Nanobody designs against a cupin domain-containing protein

The target, a cupin domain-containing protein from Actinomycetes: MDASDGRRTAVYRIEAQPGEPRLSEAHMPRTAEHLMIGAGRALAGPAGEPVELGPGDYLTHPGDAPHVFQALEPGTSAVIVMEHR

The starting nanobody, numbered sequentially along its chain: QVQLQESGGGLVQPGGSLRLSCAASGDIISLLIVGWYRQAPGHQRELVAVKGSRRFTHYTESVKGRFTISRDNARKMVYLQMNSLKPEDTAVYYCNAVVTYRGGGEDEFGVYWGQGTQVTVSS

Predicted starting complex, target first:
Amino acid sequence: MDASDGRRTAVYRIEAQPGEPRLSEAHMPRTAEHLMIGAGRALAGPAGEPVELGPGDYLTHPGDAPHVFQALEPGTSAVIVMEHR
Amino acid sequence: QVQLQESGGGLVQPGGSLRLSCAASGDIISLLIVGWYRQAPGHQRELVAVKGSRRFTHYTESVKGRFTISRDNARKMVYLQMNSLKPEDTAVYYCNAVVTYRGGGEDEFGVYWGQGTQVTVSS
């Protein structure tokens, strides 16, 4: 990892059950979130225009803006990659 | 302040119908994501239906074909038409919405719940 350019990547695996929409506030500046659905279905994306995602679907959005995530089916899983610039 | 108020619950026989309403009030710009949830005694609250601002609509499997979520954006109303009701549908039904509202010079987002309305399906 070349720390001189300051870039970092974090990878998270999530598993969720159907529930209420989770509204997240903006994260640090110059961040992007990449989301891939493994199993199940979810509603995700910028809070003003969320989209439905199924298995294998991919979404990227700025991490420095409000966004939502809501699992729609039992056993919904996803991978989130946070890219910091 | 944003508030959600449910109405339309009650006692109904198996096979019957009910229509739930949810009125959103306050300084609301728009409803983004609306949904209905239910909680029976001794169970966790579960998703029933959710509808986005465009064409997205999703129902939990046990209610597909019997329940219909709809919305009236101009009046800021959310509805749940429940047909072919079964005893298993007995629960407190809650409205939920992700809304935008005008705060301090810029638009803000929030998630709000109603107080719930009881639906009882019994002979």
């Amino acid at each position: 990892m070349d720390a001189s350019d300051g870039r970092r990547t974090a990878v998270y695996r999530i598993e969720a059950q159907p529930g209420e929409p989770r509204l997240s506030e903006a994260h640090m500046p110059r961040t992007a979130e990449h989301l891939m659905i493994g199993a199940g279905r979810a509603l995700a994306g910028p809070a003003g225009e969320p989209v439905e995602l199924g298995p294998g679907d991919y979404l990227t959005h700025p991490g420095d803006a409000p966004h939502v995530f809501q699992a729609l089916e039992p056993g919904t899983s996803a991978v989130i990659v946070m890219e910091h610039r | 302040q944003v508030q959600l108020q449910e109405s339309g619950g009650g006692l109904v026989q198996p096979g019957g119908s009910l229509r739930l309403s949810c009125a959103a009030s306050g300084d609301i710009i728009s409803l983004l994501i609306v949904g209905w949830y239910r909680q029976a005694p001794g169970h966790q609250r579960e998703l029933v239906a959710v509808k986005g601002s465009r064409r997205f609509t999703h129902y939990t499997e046990s209610v597909k074909g019997r329940f219909t979520i709809s919305r009236d954006n101009a009046r800021k109303m959310v509805y749940l038409q429940m047909n072919s009701l079964k005893p298993e549908d007995t629960a407190v039904y809650y409205c939920n919405a992700v809304v935008t509202y005008r705060g301090g010079g810029e638009d803000e987002f929030g998630v709000y719940w109603g107080q719930g309305t009881q639906v009882t399906v019994s002979s």

All structures and effects on binding described here were computed, not measured.

Design 1. Two CDR2 edits were made to the starting baseline: valine 50 to glycine and arginine 54 to glutamate. Val50 had grazed the target's Gln70 and Leu72, and Arg54 had formed a salt bridge with its Glu49. The pair was predicted to weaken binding. Neither new residue made steady contact, and the binder's Leu47 lost the target's Pro18. Glycine may have left a gap, and glutamate could not pair with another acid, but their shares could not be separated.

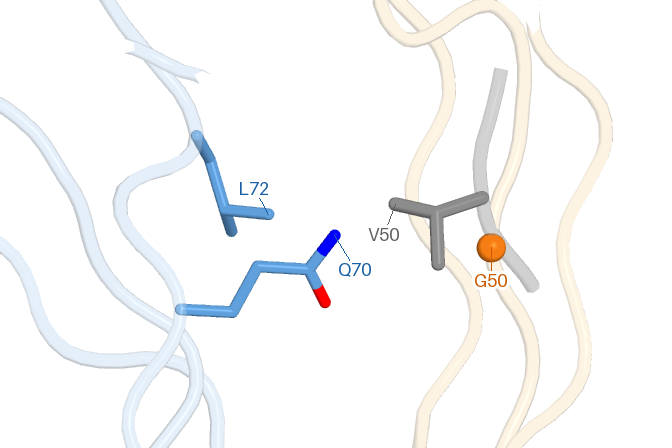
Valine 50 to glycine near the target's Gln70 and Leu72, with the old side chain gray, the new one orange and target residues blue. These views use one predicted model apiece and draw its polar contacts as dashes; the description keeps to bonds found in a majority of the models.

Design 2. This design changed valine 50 to phenylalanine and histidine 58 to phenylalanine, both in CDR2. Val50 had touched the target only lightly, while His58 had packed against the target's Leu72 and hydrogen-bonded to its backbone. Affinity was expected to be greatly reduced, and no reliable bound arrangement emerged. A ring at 50 may have been too bulky, and the phenylalanine side chain could not supply histidine's hydrogen bond.

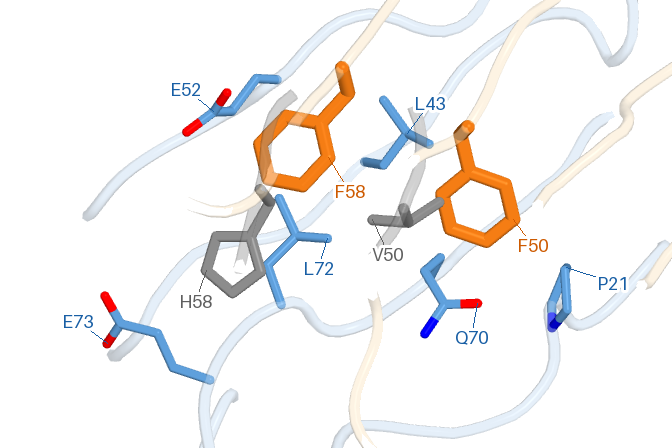
Valine 50 and histidine 58, each changed to phenylalanine, with target residues including Gln70, Leu72 and Glu73.

Design 3. The edits were arginine 54 to asparagine and phenylalanine 56 to lysine. Arg54 had paired with the target's Glu49, and Phe56, also in CDR2, had rested on its Leu43, Glu52 and Leu72. Together they were predicted to be harmful. Asn54 only brushed the target's Pro50 and Val51, and Lys56 barely reached its Glu52. A flexible, charged chain was probably a poor substitute for a ring covering two leucines.

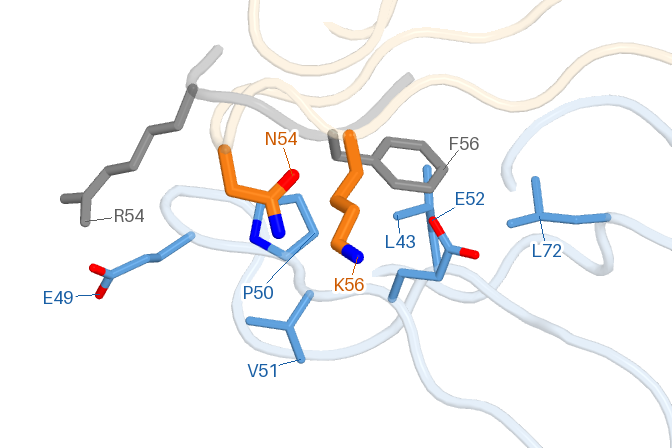
Phenylalanine 56 to lysine and arginine 54 to asparagine, near the target's Leu43, Glu49, Glu52 and Leu72.

Design 4. Next came phenylalanine 56 to aspartate and, in CDR3, valine 111 to tryptophan. Phe56 had covered the target's Leu43, Glu52 and Leu72, and Val111 had packed on its Leu23. The combination was predicted to be severely damaging. The binder could not be placed with confidence. Aspartate would have put an acid beside the leucines and Glu52, a plausible mismatch, though the large tryptophan may also have interfered.

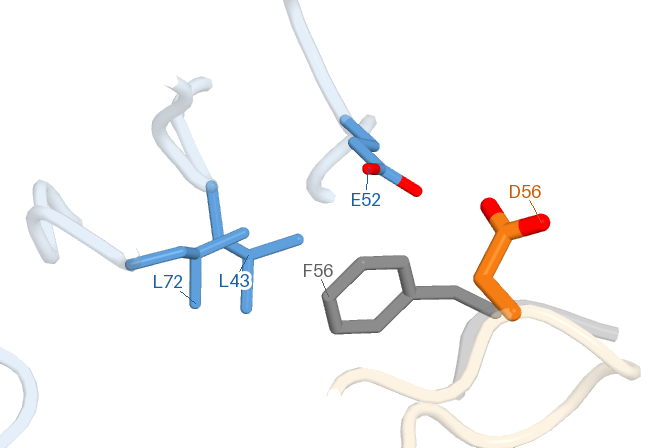
Phenylalanine 56 to aspartate, laid onto the baseline's pose beside the target's Leu43, Glu52 and Leu72.

Design 5. Two rings were exchanged: phenylalanine 56 to tyrosine and phenylalanine 109 to tryptophan. Phe56 had lain against the target's Leu43, Glu52 and Leu72, and Phe109 in CDR3 against its Leu23, Ala47 and Pro66. These edits were expected to reduce affinity. Tyr56 kept only Leu43, and Trp109 lost Ala47. Both larger side chains covered fewer residues, suggesting that shape mattered as well as aromatic character.

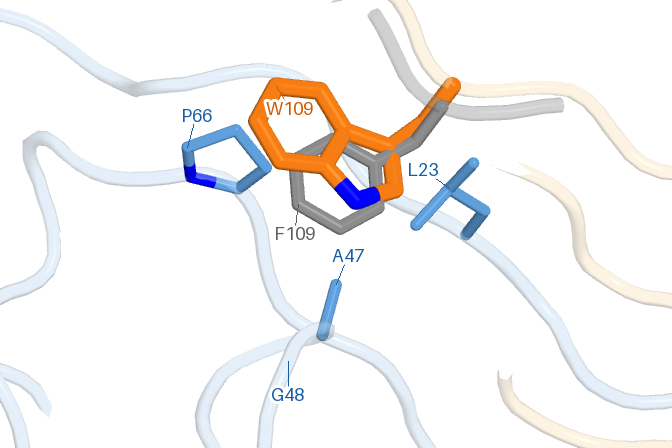
Phenylalanine 109 to tryptophan among the target's Leu23, Ala47, Gly48 and Pro66.

Design 6. This design combined isoleucine 33 to leucine, in CDR1, with phenylalanine 109 to methionine. Ile33 had packed on the target's Leu43, Pro50 and Val68, and Phe109 on its Leu23, Ala47 and Pro66. The pair was predicted to be harmless but no improvement, and the baseline stayed. Met109 kept the ring's partners, so a flexible nonpolar chain apparently suited that patch. Leu33 shifted to the target's Pro21. The binder's Ser53 gained a hydrogen bond to the target's Gly48 backbone, perhaps offsetting the binder's Leu47 losing Pro18 and Leu72.

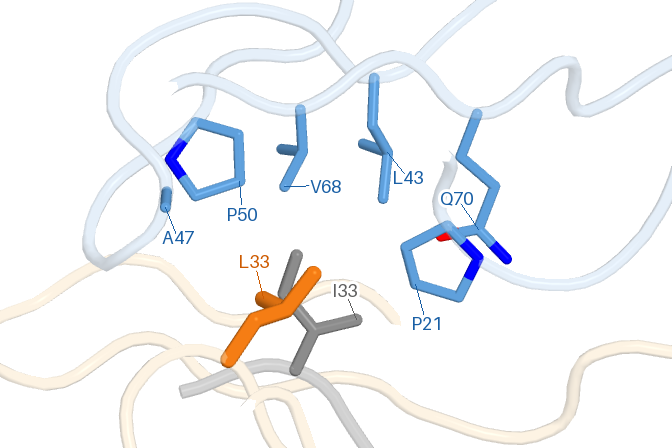
Isoleucine 33 to leucine, with target residues including Pro21, Leu43, Pro50 and Val68.

Design 7. The edits were arginine 54 to tyrosine and phenylalanine 56 to histidine. The arginine had bridged to the target's Glu49, and the phenylalanine had covered its Leu43, Glu52 and Leu72. Binding was predicted to weaken sharply, with no trustworthy pose to inspect. Removing a charge pair while putting a smaller, more polar ring against the leucines may have cost CDR2 too much of its hold.

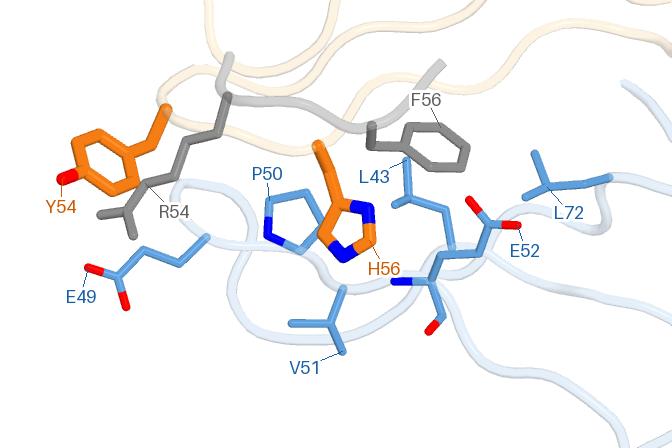
Phenylalanine 56 to histidine and arginine 54 to tyrosine, near the target's Leu43, Glu49, Glu52 and Leu72.

Design 8. This design changed isoleucine 28 to valine in CDR1 and glycine 52 to threonine in CDR2. Neither old residue had made steady contact with the target. The edits were predicted to strengthen binding, and both entered the baseline. Thr52 now packed on the target's Leu43, and the binder's Ile33 added the target's Pro21, while Val28 remained out of contact. A small side chain filling empty space was the likeliest explanation, although threonine was not tested alone.

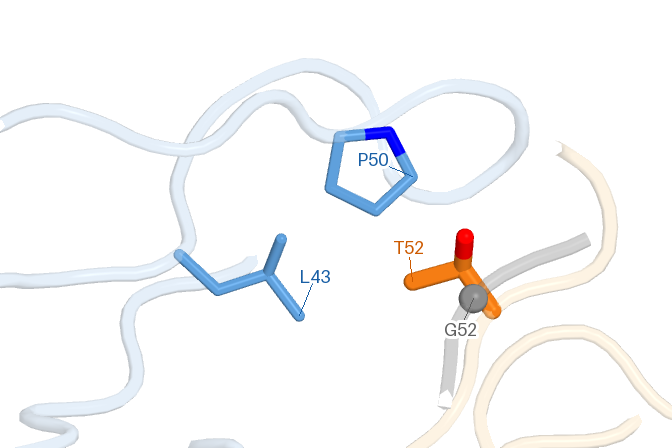
Glycine 52 to threonine beside the target's Leu43 and Pro50.

Design 9. Neighbouring CDR2 residues were edited: threonine 52 to isoleucine and serine 53 to threonine. Thr52 had packed on the target's Leu43, and Ser53 had skimmed its Gly48. The result was predicted to be very harmful, and no dependable complex was obtained. Isoleucine may have overfilled the space at 52, or consecutive beta-branched residues may have strained the loop.

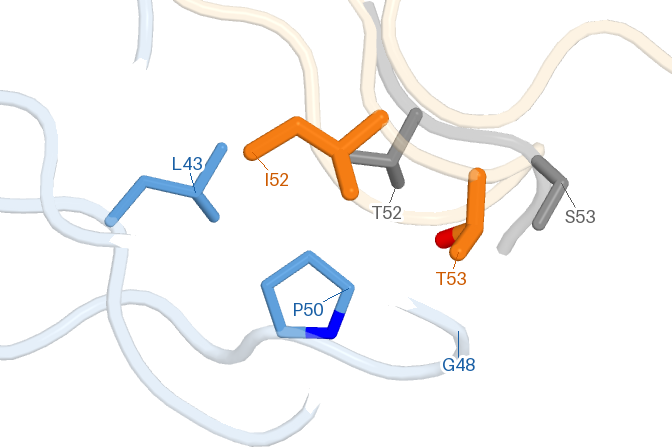
Threonine 52 to isoleucine and serine 53 to threonine, laid onto the baseline's pose near the target's Leu43, Gly48 and Pro50.

Design 10. Here the edits were serine 53 to arginine and phenylalanine 109 to tyrosine. Ser53 had hardly touched the target's Gly48, while Phe109 had sat against its Leu23, Ala47 and Pro66. This pair was expected to enhance affinity and was carried forward. Arg53 hydrogen-bonded to the Gly48 backbone and formed a salt bridge with the target's Glu49. Tyr109 preserved the ring's contacts, and the binder's Leu32 gained packing on Gly48. Arginine's reach and charge plausibly suited this acidic loop, though tyrosine may have contributed.

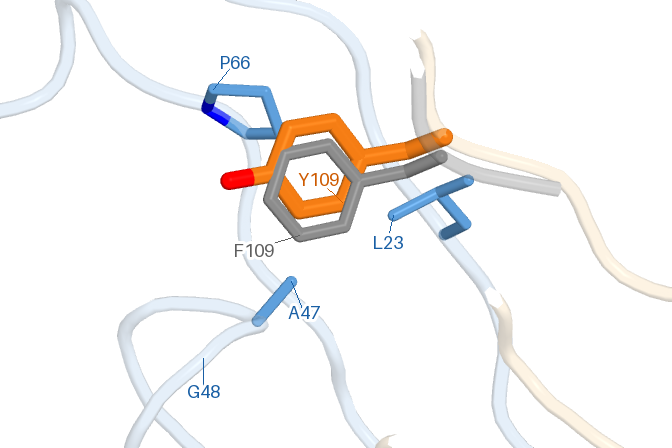
Phenylalanine 109 to tyrosine against the target's Leu23, Ala47, Gly48 and Pro66.

Design 11. This design paired isoleucine 33 to leucine with glycine 110 to leucine, in CDR3. Ile33 had touched the target's Pro21, Leu43, Pro50 and Val68, and Gly110 had grazed its Leu23. The edits were predicted to be damaging. Leu33 kept only Pro21 and Leu43, and Leu110 still barely met Leu23. The binder's Asp107 gained the target's Pro66, but its Leu32 lost Gly48 and its Arg53 lost the salt bridge. Since leucine at 33 had been tolerated in design 6, the replacement of flexible Gly110 may have been responsible.

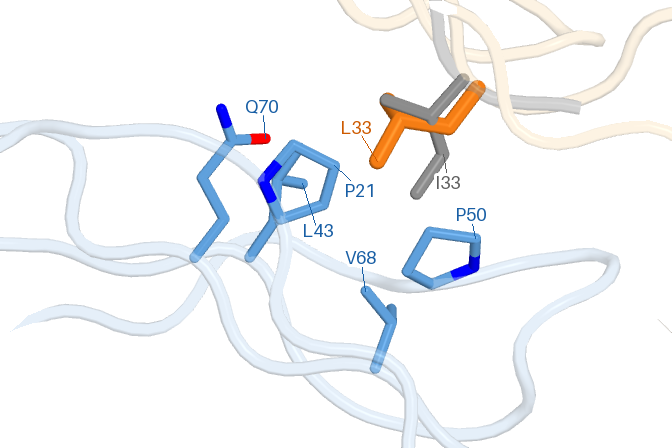
Isoleucine 33 to leucine among the target's Pro21, Leu43, Pro50, Val68 and Gln70.

Design 12. The edits were arginine 53 to asparagine and histidine 58 to serine. Arg53 had engaged the target's Gly48 backbone and Glu49, and His58 had both packed on and hydrogen-bonded to its Leu72. Weaker binding was predicted. Asn53 merely brushed Gly48, Ser58 made no lasting contact, and the binder's Leu32 slipped off Gly48. Both replacements were polar but probably too short to reach the old partners.

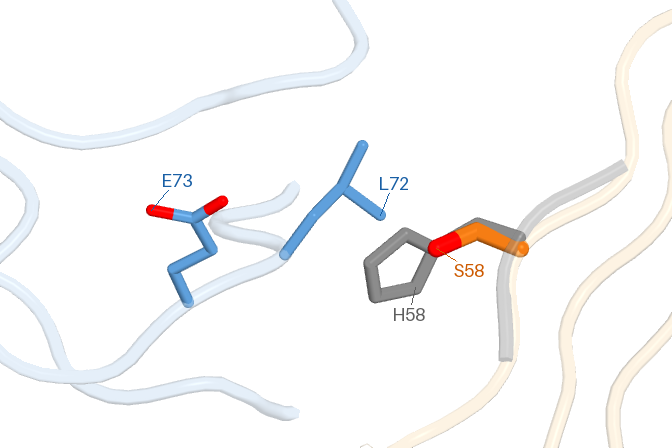
Histidine 58 to serine near the target's Leu72 and Glu73.

Design 13. Two CDR3 edits followed: asparagine 96 to aspartate and tyrosine 109 to aspartate. Asn96 had lightly touched the target's Glu20 and Pro21, and Tyr109 had covered its Leu23, Ala47 and Pro66. The pair was expected to reduce affinity drastically. No convincing pose remained. One new acid would have approached Glu20 and the other a nonpolar patch, so repulsion and the cost of burying charge were both possible causes.

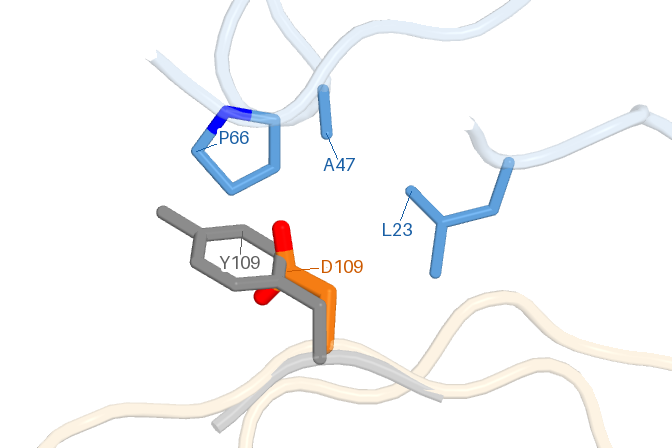
Tyrosine 109 to aspartate, laid onto the baseline's pose beside the target's Leu23, Ala47 and Pro66.

Design 14. This design changed threonine 52 to phenylalanine and tyrosine 109 to phenylalanine. Thr52 had rested on the target's Leu43, and Tyr109 on its Leu23, Ala47 and Pro66. The edits were predicted to be highly damaging. Phe52 packed on the target's Pro50 instead, while Phe109 kept the old contacts and added Gly48. The binder's Val50 gained the target's Gln70, but its Leu32 lost Gly48 and its Arg54 lost Glu49. Phenylalanine had served at 109 in earlier baselines, so bulk at 52 was the stronger suspect.

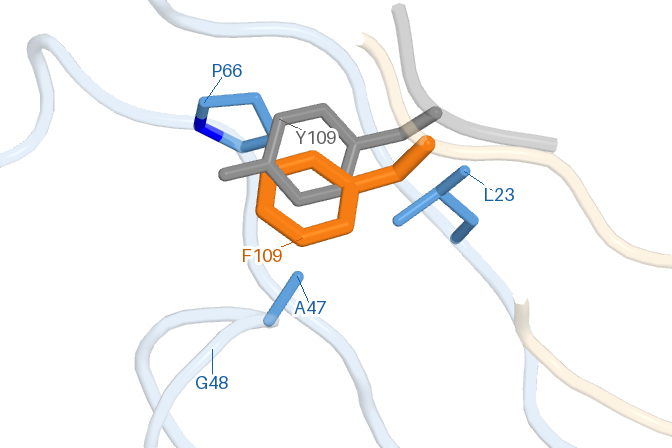
Tyrosine 109 to phenylalanine with the target's Leu23, Ala47, Gly48 and Pro66.

Design 15. The edits were arginine 53 to lysine and histidine 58 to glutamine. Arg53 had held the target's Gly48 backbone and Glu49, and His58 its Leu72. These substitutions were predicted to be harmful. Gln58 kept both the packing and the backbone bond at Leu72 and added a hydrogen bond to the target's Arg41. Lys53, however, made no steady contact, and the binder's Leu47 lost the target's Pro18 and Leu72. Positive charge alone seemed unable to replace arginine's broad hydrogen-bonding group.

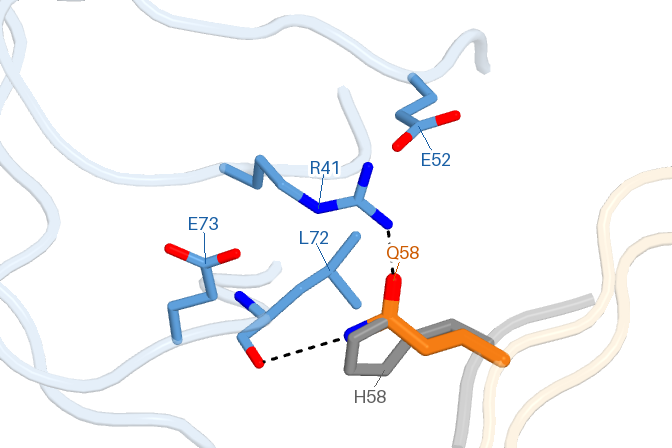
Histidine 58 to glutamine with the target's Arg41, Glu52, Leu72 and Glu73.

Design 16. This design combined leucine 32 to asparagine in CDR1 with valine 98 to leucine in CDR3. Leu32 had packed on the target's Ala47 and Gly48, and Val98 on its Pro21. The pair was predicted to be advantageous and became part of the baseline. Asn32 hydrogen-bonded to the Ala47 backbone while staying against Gly48, and Leu98 spanned the target's Pro21, Ala47 and Val68. The binder's Val50, His58 and Tyr109 gained the target's Leu72, Glu73 and Gly48 respectively, although its Val111 left Leu23. An amide meeting exposed backbone and a longer chain filling a nonpolar gap could each have helped.

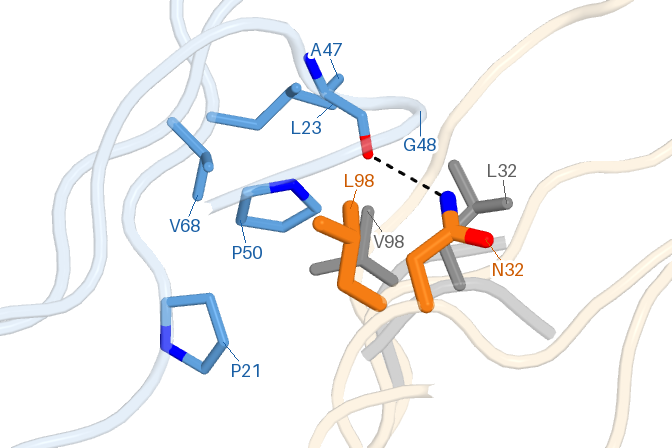
Valine 98 to leucine and leucine 32 to asparagine, with target residues including Pro21, Ala47, Gly48 and Val68.

Design 17. The edits were isoleucine 33 to tyrosine and histidine 58 to phenylalanine. Ile33 had packed on the target's Pro21, Leu43 and Pro50, and His58 on its Leu72 and Glu73, with a hydrogen bond to the Leu72 backbone. Binding was predicted to weaken greatly. Tyr33 traded Pro50 for packing and a hydrogen bond with the target's Gln70, and the binder's Tyr37 bonded to the target's Gly19 backbone. Phe58 kept its packing but lost the hydrogen bond. The binder's Leu47, Val50 and Leu98 lost Pro18, Leu72 and Pro21 respectively, suggesting that the new rings had unsettled the wider fit.

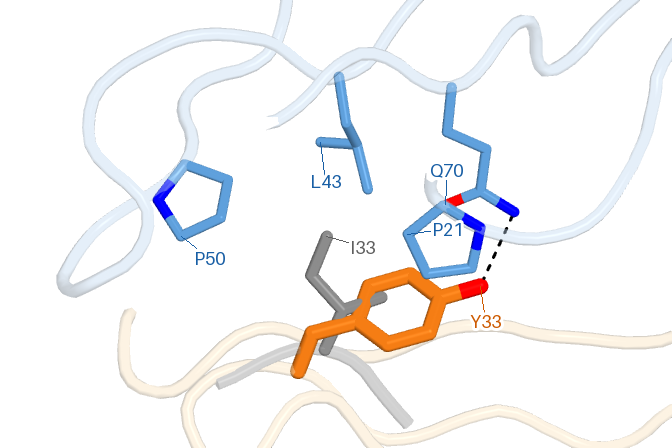
Isoleucine 33 to tyrosine near the target's Pro21, Leu43, Pro50 and Gln70.

Design 18. This design changed arginine 54 to glutamate and threonine 57 to alanine, both in CDR2. Arg54 had paired with the target's Glu49, whereas Thr57 had made no steady contact. The edits were predicted to be tolerated, with little net change, so the baseline was kept. Neither new residue engaged the target, the binder's Arg53 also lost its bridge to Glu49, and its Leu47 lost the target's Leu72. The contacts did not explain this tolerance, which cautioned against blaming Glu54 alone in design 1.

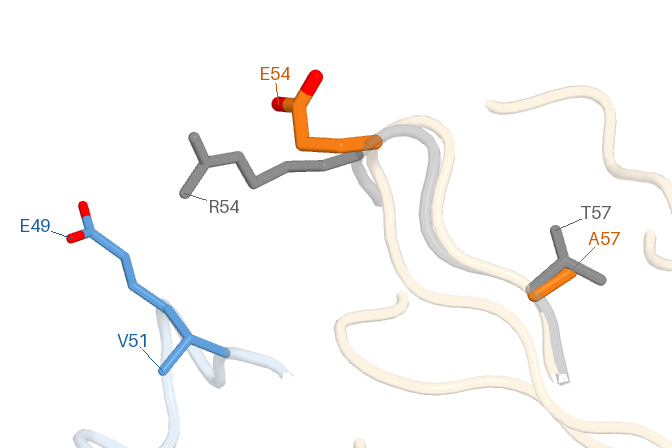
Arginine 54 to glutamate and threonine 57 to alanine, near the target's Glu49 and Val51.

Design 16 was the best overall and was predicted to bind far better than the start, with a confidently modelled interface. It carried Val28, Asn32, Thr52, Arg53, Leu98 and Tyr109.

Its sequence: QVQLQESGGGLVQPGGSLRLSCAASGDVISLNIVGWYRQAPGHQRELVAVKTRRRFTHYTESVKGRFTISRDNARKMVYLQMNSLKPEDTAVYYCNALVTYRGGGEDEYGVYWGQGTQVTVSS

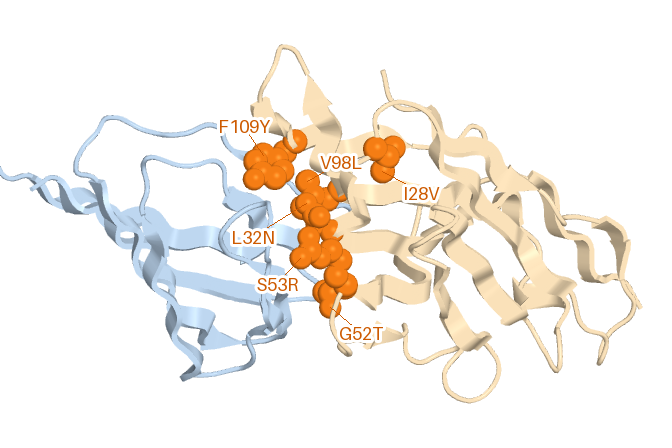
The whole final complex, with the target pale blue, the binder pale orange and side chains that differ from the start as orange spheres.

Because edits came in pairs, preferences at single positions remained inferences. The predictions favored close nonpolar packing over the target's leucines and prolines. On the binder, that meant phenylalanine at 56 across Leu43 and Leu72, a small threonine at 52 against Leu43, isoleucine at 33 on Pro21, Leu43 and Pro50, and leucine at 98 over Pro21, Ala47 and Val68. Position 109 suited tyrosine, phenylalanine or methionine against Leu23, Ala47 and Pro66. The binder's unedited framework residues Tyr37, Leu47 and Trp113 covered the target's Pro18 to Glu20, with Tyr37 also hydrogen-bonding to Gln70.

The favored polar residues on the binder were asparagine at 32 for the target's Ala47 backbone, histidine at 58 for its Leu72 backbone, and arginine at 53 facing its Glu49. The binder's Arg54 also paired with Glu49, but these salt bridges appeared dispensable in design 18. The predictions went against designs with aspartate on the nonpolar patches, any tested replacement of Phe56, side chains larger than threonine at 52, a ring at 33 or 50, or a residue at 58 that lost the backbone hydrogen bond.